# Side-chain swaps in a minibinder against ribosomal protein bS6

The target was small ribosomal subunit protein bS6 from Legionella pneumophila.

Target sequence: MRHYEIMFLVHPDQSEQVPGMVERYEGIITKHNGKIHRKEDLGRRQLAYSINKVHKAHYILMNVECNLDALNEIKNAFKFNDAILRHLITVQKQAITTESVLMKKEKETKVA

Starting binder sequence: GKEEEKELTELYYRMPKELAKELLRDVKEAVEKGKSIKTVFAYYRLKYPPPGGKLSEEQRAREPKGPYEVIEEIRKQ

Computed backbone of the complex, before any changes:
Amino acid sequence: MRHYEIMFLVHPDQSEQVPGMVERYEGIITKHNGKIHRKEDLGRRQLAYSINKVHKAHYILMNVECNLDALNEIKNAFKFNDAILRHLITVQKQAITTESVLMKKEKETKVA
Amino acid sequence: GKEEEKELTELYYRMPKELAKELLRDVKEAVEKGKSIKTVFAYYRLKYPPPGGKLSEEQRAREPKGPYEVIEEIRKQ
Repeated sequence: MRHYEIMFLVHPDQSEQVPGMVERYEGIITKHNGKIHRKEDLGRRQLAYSINKVHKAHYILMNVECNLDALNEIKNAFKFNDAILRHLITVQKQAITTESVLMKKEKETKVA
Repeated sequence: GKEEEKELTELYYRMPKELAKELLRDVKEAVEKGKSIKTVFAYYRLKYPPPGGKLSEEQRAREPKGPYEVIEEIRKQ
């Protein structure tokens, strides 16, 4: 079991499908006896330049503890989900459970 | 470590100046609050993936205070 941080970008037209995607990816983790230590829905955020003619993406952040089989299954799921614009998976030394500074940034933009 | 430091520094110098200022602001907040800098790095890598290639002389000269210098200054306070 190793710690990973996963951030992925969903096409903004598919934002309503994000809860289902997250549930599916969580299911892969738990199926392999892994754990989810942090999950943040960062909402739609601007891209610095367009990807596939879109200028925003729905950002999801997950910190997980899982084996390589779970990780490879998730990578494969990203590969075959056309709604995933980009993703980044990094190895971490330990679990991260605290709220990121990115969540506060989203909350600031919600207030009218 | 050294590899993460080098990667963050390269990202900072490749991105537009306005985006680099946003990155530094978020890094500063993360350090001050004891939160993950790596999470901030991941966010900006997805927002602005490095295009590759050489840094321009202007990019190298414009931002003398890189993200790790900002981190060190905050930790001294």

Every structure and binding outcome described here was predicted by computation, and none was measured.

## Step 1: L46F

The first swap put phenylalanine in place of binder L46, a helix 3 residue that nestled among target M7, L9, R86, H87 and L88. Introducing L46F sharply decreased predicted affinity relative to the reference, meaning the best design so far, here the starting binder.

The ring kept those neighbours and reached target Y59, but binder R45 lost touch with target L88, and binder P49 with target R86. This largely nonpolar pocket probably could not take a ring without displacing nearby parts of the binder. Leucine stayed.

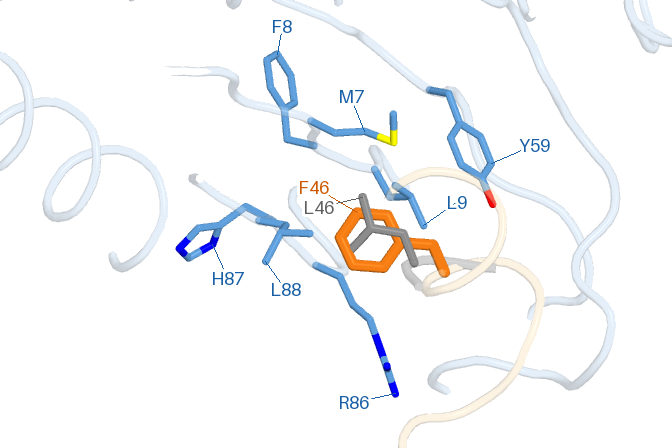
L46F among target M7, L9, Y59, R86, H87 and L88, with the old side chain in gray, the new one in orange and target residues in blue. Only one of the repeated predictions is pictured each time, with dashes for its possible hydrogen bonds; a bond that most other predictions lack is treated as absent in the text.

## Step 2: T39K

Binder T39 in helix 3, swapped here for lysine, hydrogen-bonded to target E5 and R38 and lay against E5 and L61. One would expect the T39K variant, compared with the reference, to bind much more weakly.

It had no reliable placement on the target and was dropped. Threonine's short side chain can both donate and accept hydrogen bonds. Lysine might have paired with target E5, but was probably too long and brought positive charge close to target R38.

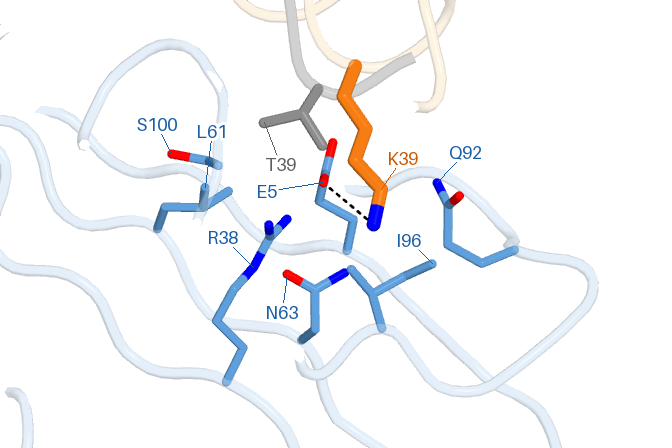
T39K with target residues including E5, R38 and L61.

## Step 3: K47A

Alanine replaced binder K47 in helix 3, which hydrogen-bonded to the backbone of target Q46, leaned on target L47 and shared a backbone-to-backbone hydrogen bond with target A48. So, K47A versus the reference: the variant was predicted to bind more weakly.

Only the backbone bond to target A48 survived, suggesting that lysine's long side chain had added useful grip along this stretch. The swap was not kept.

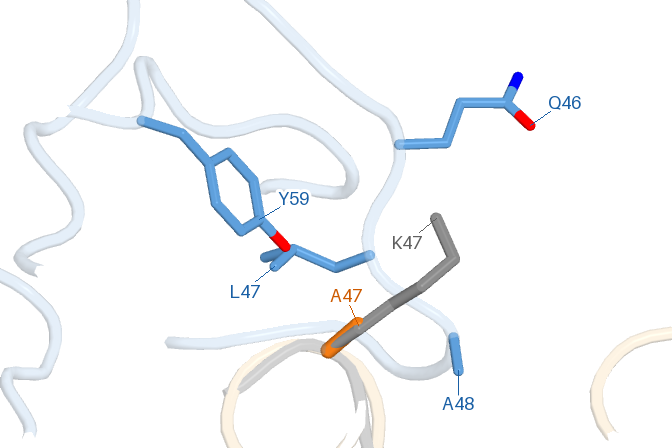
K47A beside target Q46, L47, A48 and Y59.

## Step 4: A42M

Binder A42 in helix 3 only grazed target E5, M7 and L88, and was lengthened to methionine. For the A42M variant, computed affinity held roughly steady.

Methionine settled against those residues and target I6, I89 and T90. Elsewhere, binder E29 gained a salt bridge to target K104, while binder K35 stopped resting on target E99. The cost of ordering a flexible side chain may have offset the extra contact. The reference was unchanged.

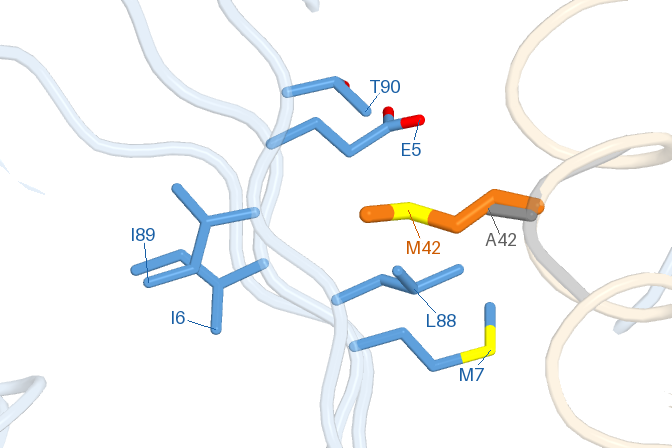
A42M with target E5, I6, M7, L88, I89 and T90.

## Step 5: Y43W

Tryptophan replaced binder Y43, whose ring projected from helix 3 onto target M7, R45, Y59 and L102. With Y43W made in this binder, predicted binding went down steeply.

The larger ring retained those contacts and added target L42 and E106, while binder K35 no longer lay against target E99. Tryptophan may have been an awkward shape for the site despite its wider reach, though the contacts alone did not explain so large a drop. Tyrosine was retained.

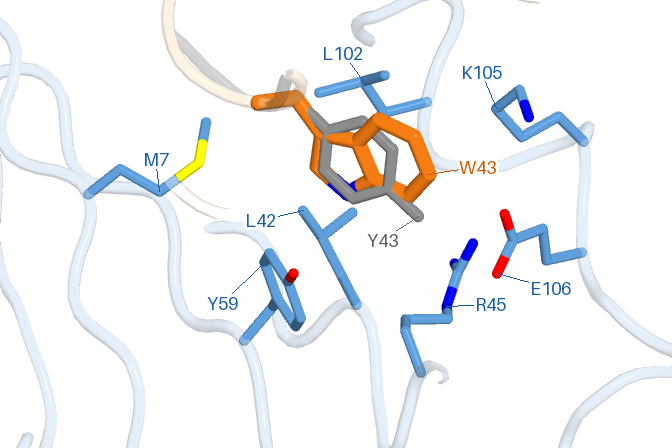
Y43W among target M7, L42, R45, Y59, L102 and E106.

## Step 6: S36V

Binder S36, in the loop before helix 3, made only glancing contact with target I96 and was changed to valine. The prediction was that if S36V were introduced, binding would weaken greatly.

No dependable bound arrangement emerged, and the swap was discarded. Serine's faint contact offered little explanation. A small polar residue can stabilise the start of a helix, and a branched, nonpolar valine may have disturbed that local structure.

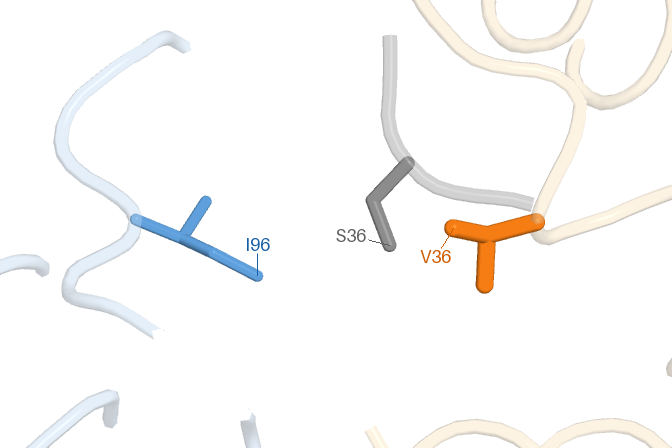
S36V near target I96, with the variant laid onto the reference's pose.

## Step 7: Y43R

This step put arginine at binder Y43, the ring in contact with target M7, R45, Y59 and L102. Introducing Y43R into the binder greatly decreased its modelled affinity.

The variant's position on the target was uncertain, and it was set aside. Arginine would have placed a charge among mostly hydrophobic neighbours and near the positive target R45, probably a poor match on both grounds.

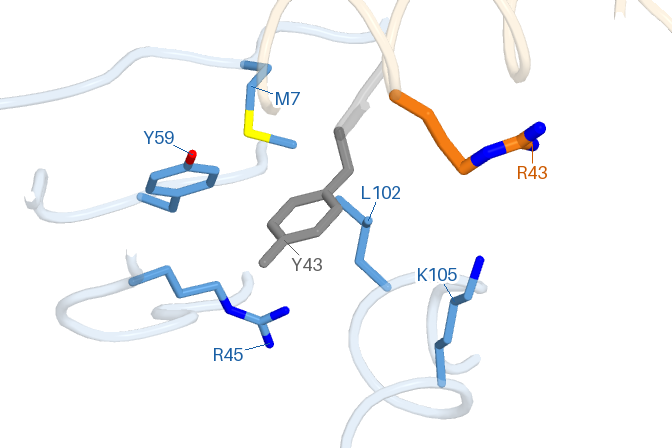
Y43R with target M7, R45, Y59, L102 and K105.

## Step 8: D26I

Binder D26 in helix 2 formed a salt bridge with target K105 and was swapped for isoleucine. One would expect the D26I variant to bind far more weakly than the reference.

The prediction gave no trustworthy complex. Isoleucine cannot pair with lysine's charge, so the swap probably removed a tether between helix 2 and the target helix carrying K105. Aspartate stayed.

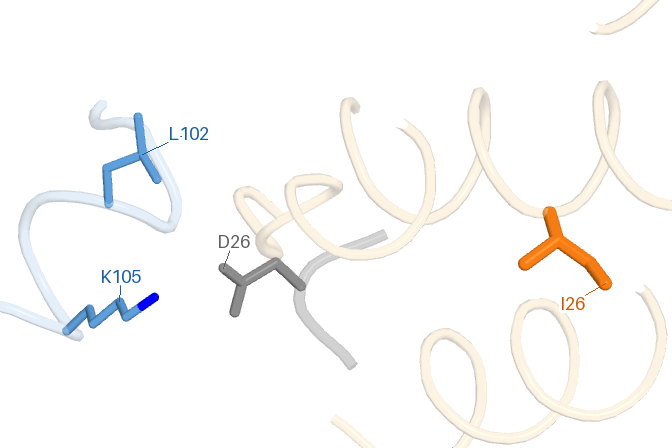
D26I near target L102 and K105, with the variant laid onto the reference's pose.

## Step 9: Y43L

Leucine took the place of binder Y43, which sat against target M7, R45, Y59 and L102. So, Y43L versus the reference: the two were predicted to bind about equally.

Leucine still met target M7, Y59 and L102 but missed target R45, and binder K35 lost its packing against target E99. Suitably shaped hydrophobic contact apparently sufficed here, without an aromatic ring or hydroxyl. With no clear gain, the reference kept tyrosine.

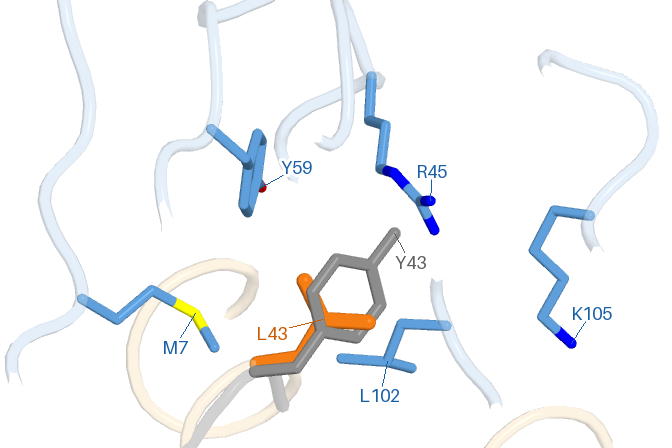
Y43L with target M7, R45, Y59, L102 and K105.

## Step 10: Y43I

Binder Y43, with the same contacts to target M7, R45, Y59 and L102, was next changed to isoleucine. For the Y43I variant, predicted affinity declined sharply.

Isoleucine touched all of tyrosine's partners, but binder K47 lost its hydrogen bond to the backbone of target Q46. Isoleucine branches closer to the backbone than leucine, which may have shifted how helix 3 sat. Side chains of equal size were thus not interchangeable, and the swap was dropped.

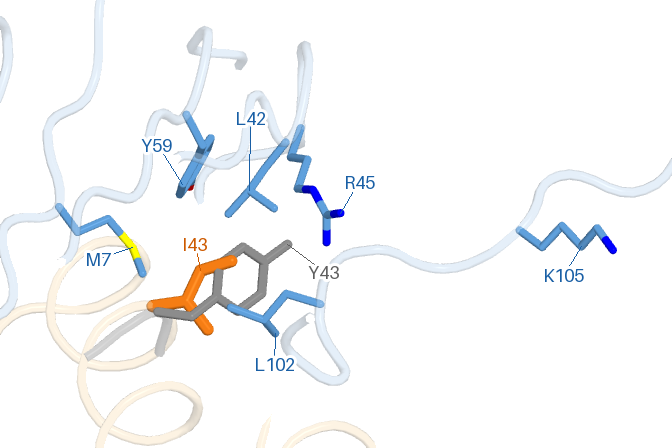
Y43I among target M7, L42, R45, Y59, L102 and K105.

## Step 11: P49R

Arginine replaced binder P49, which rested on target Y49 and R86 from the loop after helix 3. With P49R made in this binder, predicted binding went up.

Arginine kept the contact with target Y49 but lay near the like charge of target R86, so the contacts did not readily explain the gain. Removing proline's backbone constraint may have let the neighbouring residues settle, as the backbone of binder R45 now hydrogen-bonded to target R86. The P49R variant became the reference.

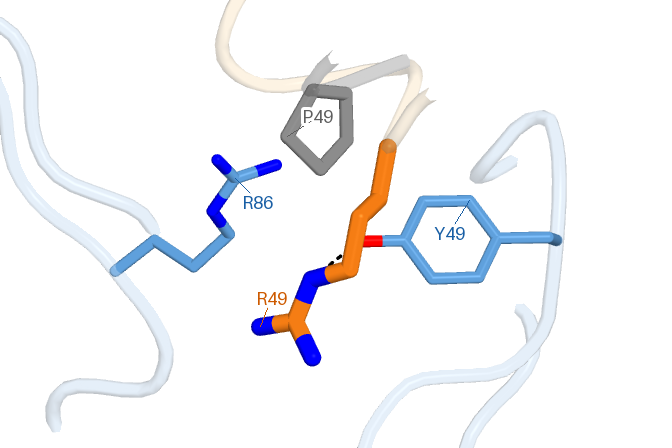
P49R beside target Y49 and R86.

## Step 12: R45L

In the new reference, binder R45 in helix 3 lay against target L88 and bonded through its backbone to target R86. It was swapped for leucine. If R45L were introduced, binding would be expected to weaken substantially.

Both interactions persisted, leaving the loss unexplained by contacts. The position may have preferred a long, positively charged side chain able to touch target L88 while keeping its tip in water. Arginine was retained.

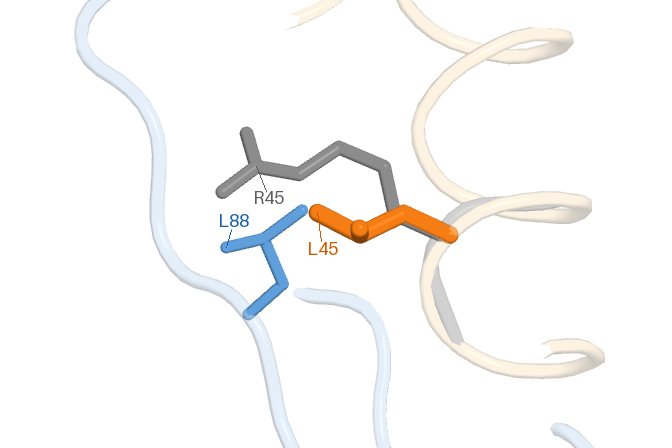
R45L next to target L88.

## Step 13: A30W

Binder A30 in helix 2 sat against target V101 and was enlarged to tryptophan. Introducing A30W into the binder markedly decreased its computed affinity.

Tryptophan touched target S100 as well as V101, but packing was lost between binder T39 and target E5, and between binder Y43 and target R45. The ring probably acted as a wedge where the proteins approached closely, loosening helix 3. The swap was not kept.

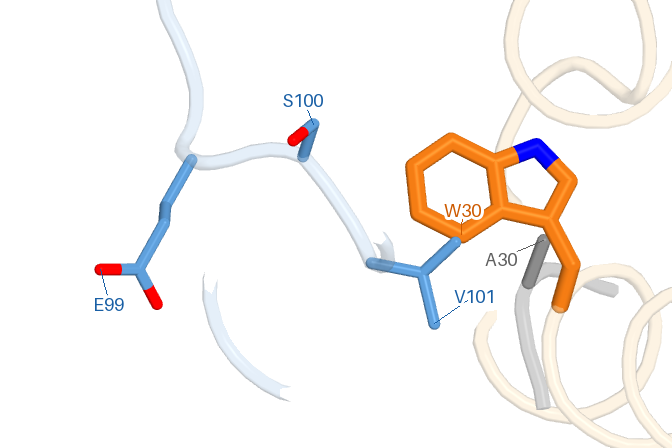
A30W beside target E99, S100 and V101.

## Step 14: A30F

Phenylalanine was then tried at binder A30, replacing the methyl group that met target V101. One would expect the A30F variant, compared with the reference, to bind much less tightly.

It could not be placed on the target with any certainty. Together with the tryptophan result, this suggested too little room for an aromatic ring, and alanine stayed.

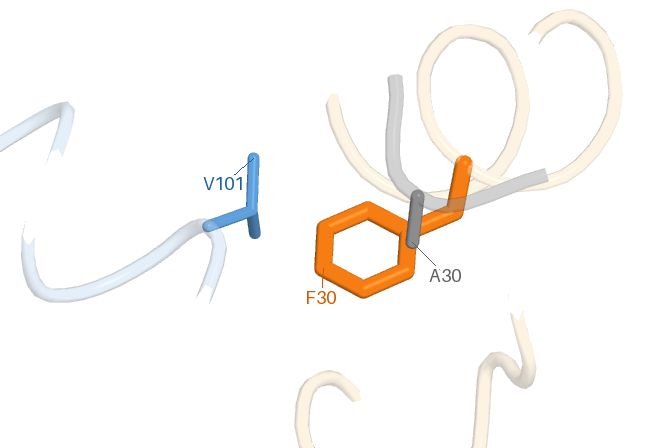
A30F next to target V101.

## Step 15: R45K

Lysine replaced binder R45, which touched target L88 and made a backbone hydrogen bond to target R86. So, R45K versus the reference: predicted binding was about the same.

Lysine preserved both interactions. Leucine had done so too and fared far worse, pointing to positive charge or a long, flexible shape as the likely useful feature. The reference remained as it was.

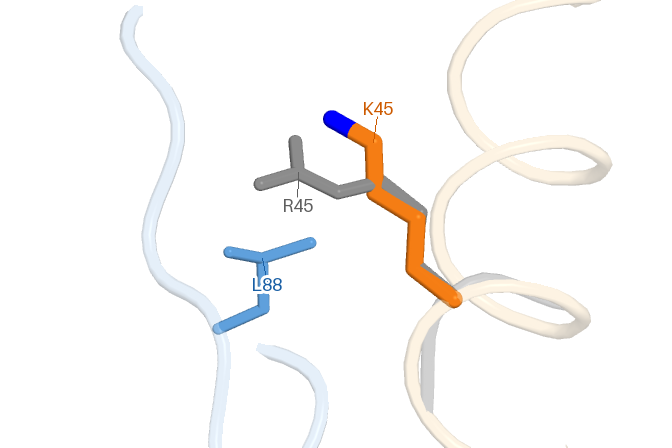
R45K next to target L88.

## Step 16: P67L

Binder P67 in helix 5 had no persistent contact with the target and was changed to leucine. For the P67L variant, modelled affinity improved.

Leucine made no lasting contact either, so the benefit was presumably indirect. It generally suits helices better than proline and may have steadied the binder's own fold. The swap was carried forward, giving a reference with both P49R and P67L.

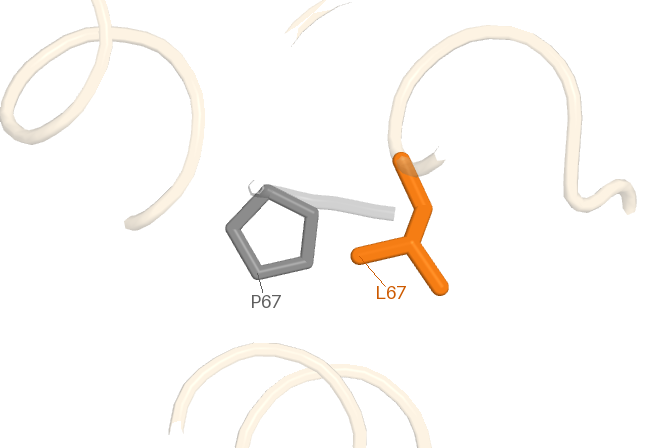
P67L, with the old binder laid onto the new pose and no target residue close enough to be drawn.

## Step 17: G66D

Aspartate replaced the adjacent binder G66, another helix 5 residue without sustained target contact. With G66D made in this binder, predicted binding more or less stayed put.

Aspartate also formed no stable contact with the target, and its charge was probably accommodated in the surrounding water. The swap was not carried forward.

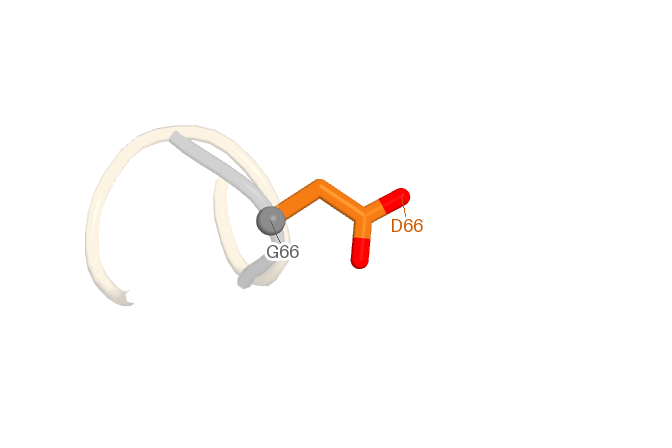
G66D, with no target residue close enough to be drawn.

## Step 18: T39K

Lysine was tried again at binder T39, now alongside P49R and P67L. The threonine still hydrogen-bonded to target E5 and R38 and rested against E5 and L61. If T39K were introduced into this reference, binding would be expected to weaken severely.

Once more there was no convincing bound arrangement, and threonine stayed. The gains elsewhere had apparently not made this polar site any more accepting of a long, positive side chain.

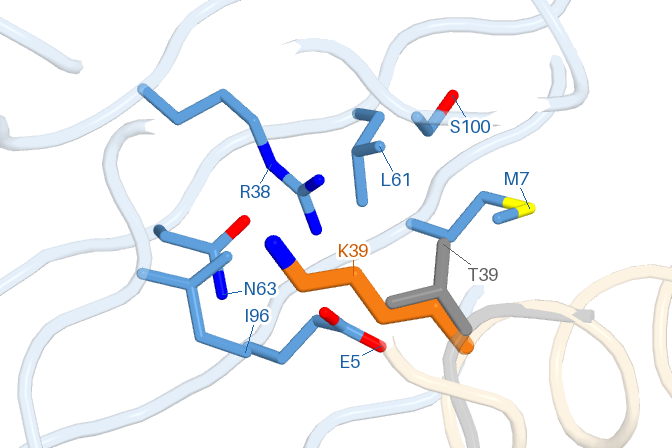
T39K near target residues including E5, R38 and L61, with the variant laid onto the reference's pose.

## The design with P49R and P67L

The best design overall carried P49R and P67L, and was predicted to bind far better than the starting binder, with a confidently modelled interface.

Final binder sequence: GKEEEKELTELYYRMPKELAKELLRDVKEAVEKGKSIKTVFAYYRLKYRPPGGKLSEEQRAREPKGLYEVIEEIRKQ

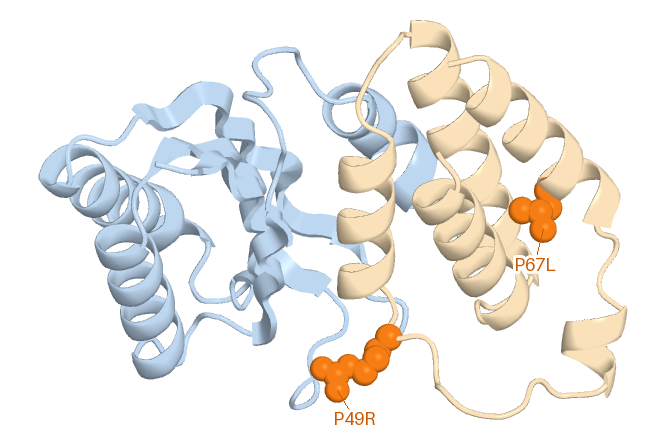
The whole final complex, with the target in pale blue, the binder in pale orange and the changed binder side chains R49 and L67 as orange spheres.

## What the predictions favoured against bS6

Binder helix 3 carried most of the interface. The predictions favoured a small hydrogen-bonding residue at T39, facing target E5 and R38, and tyrosine or leucine at position 43, against target M7, Y59 and L102. They preferred leucine at binder position 46, in the pocket around target M7, L9 and L88, and lysine at 47, reaching the backbone of target Q46. Arginine and lysine served about equally at binder position 45.

On binder helix 2, the preferred residues were the acidic D26 opposite target K105 and the small A30 against target V101, with serine at 36 in the following loop. Both predicted gains came from replacing binder prolines, with arginine at 49 at the edge of the interface and leucine at 67 outside it.

The binder changes to avoid, by these predictions, were aromatic rings at 30 or 46, lysine at 39, alanine at 47, and tryptophan, arginine or isoleucine at 43. The hydrophobic replacements tried at 26, 36 and 45 were also disfavoured. Preserving shape and polar pairing appeared to matter more than reaching additional target residues.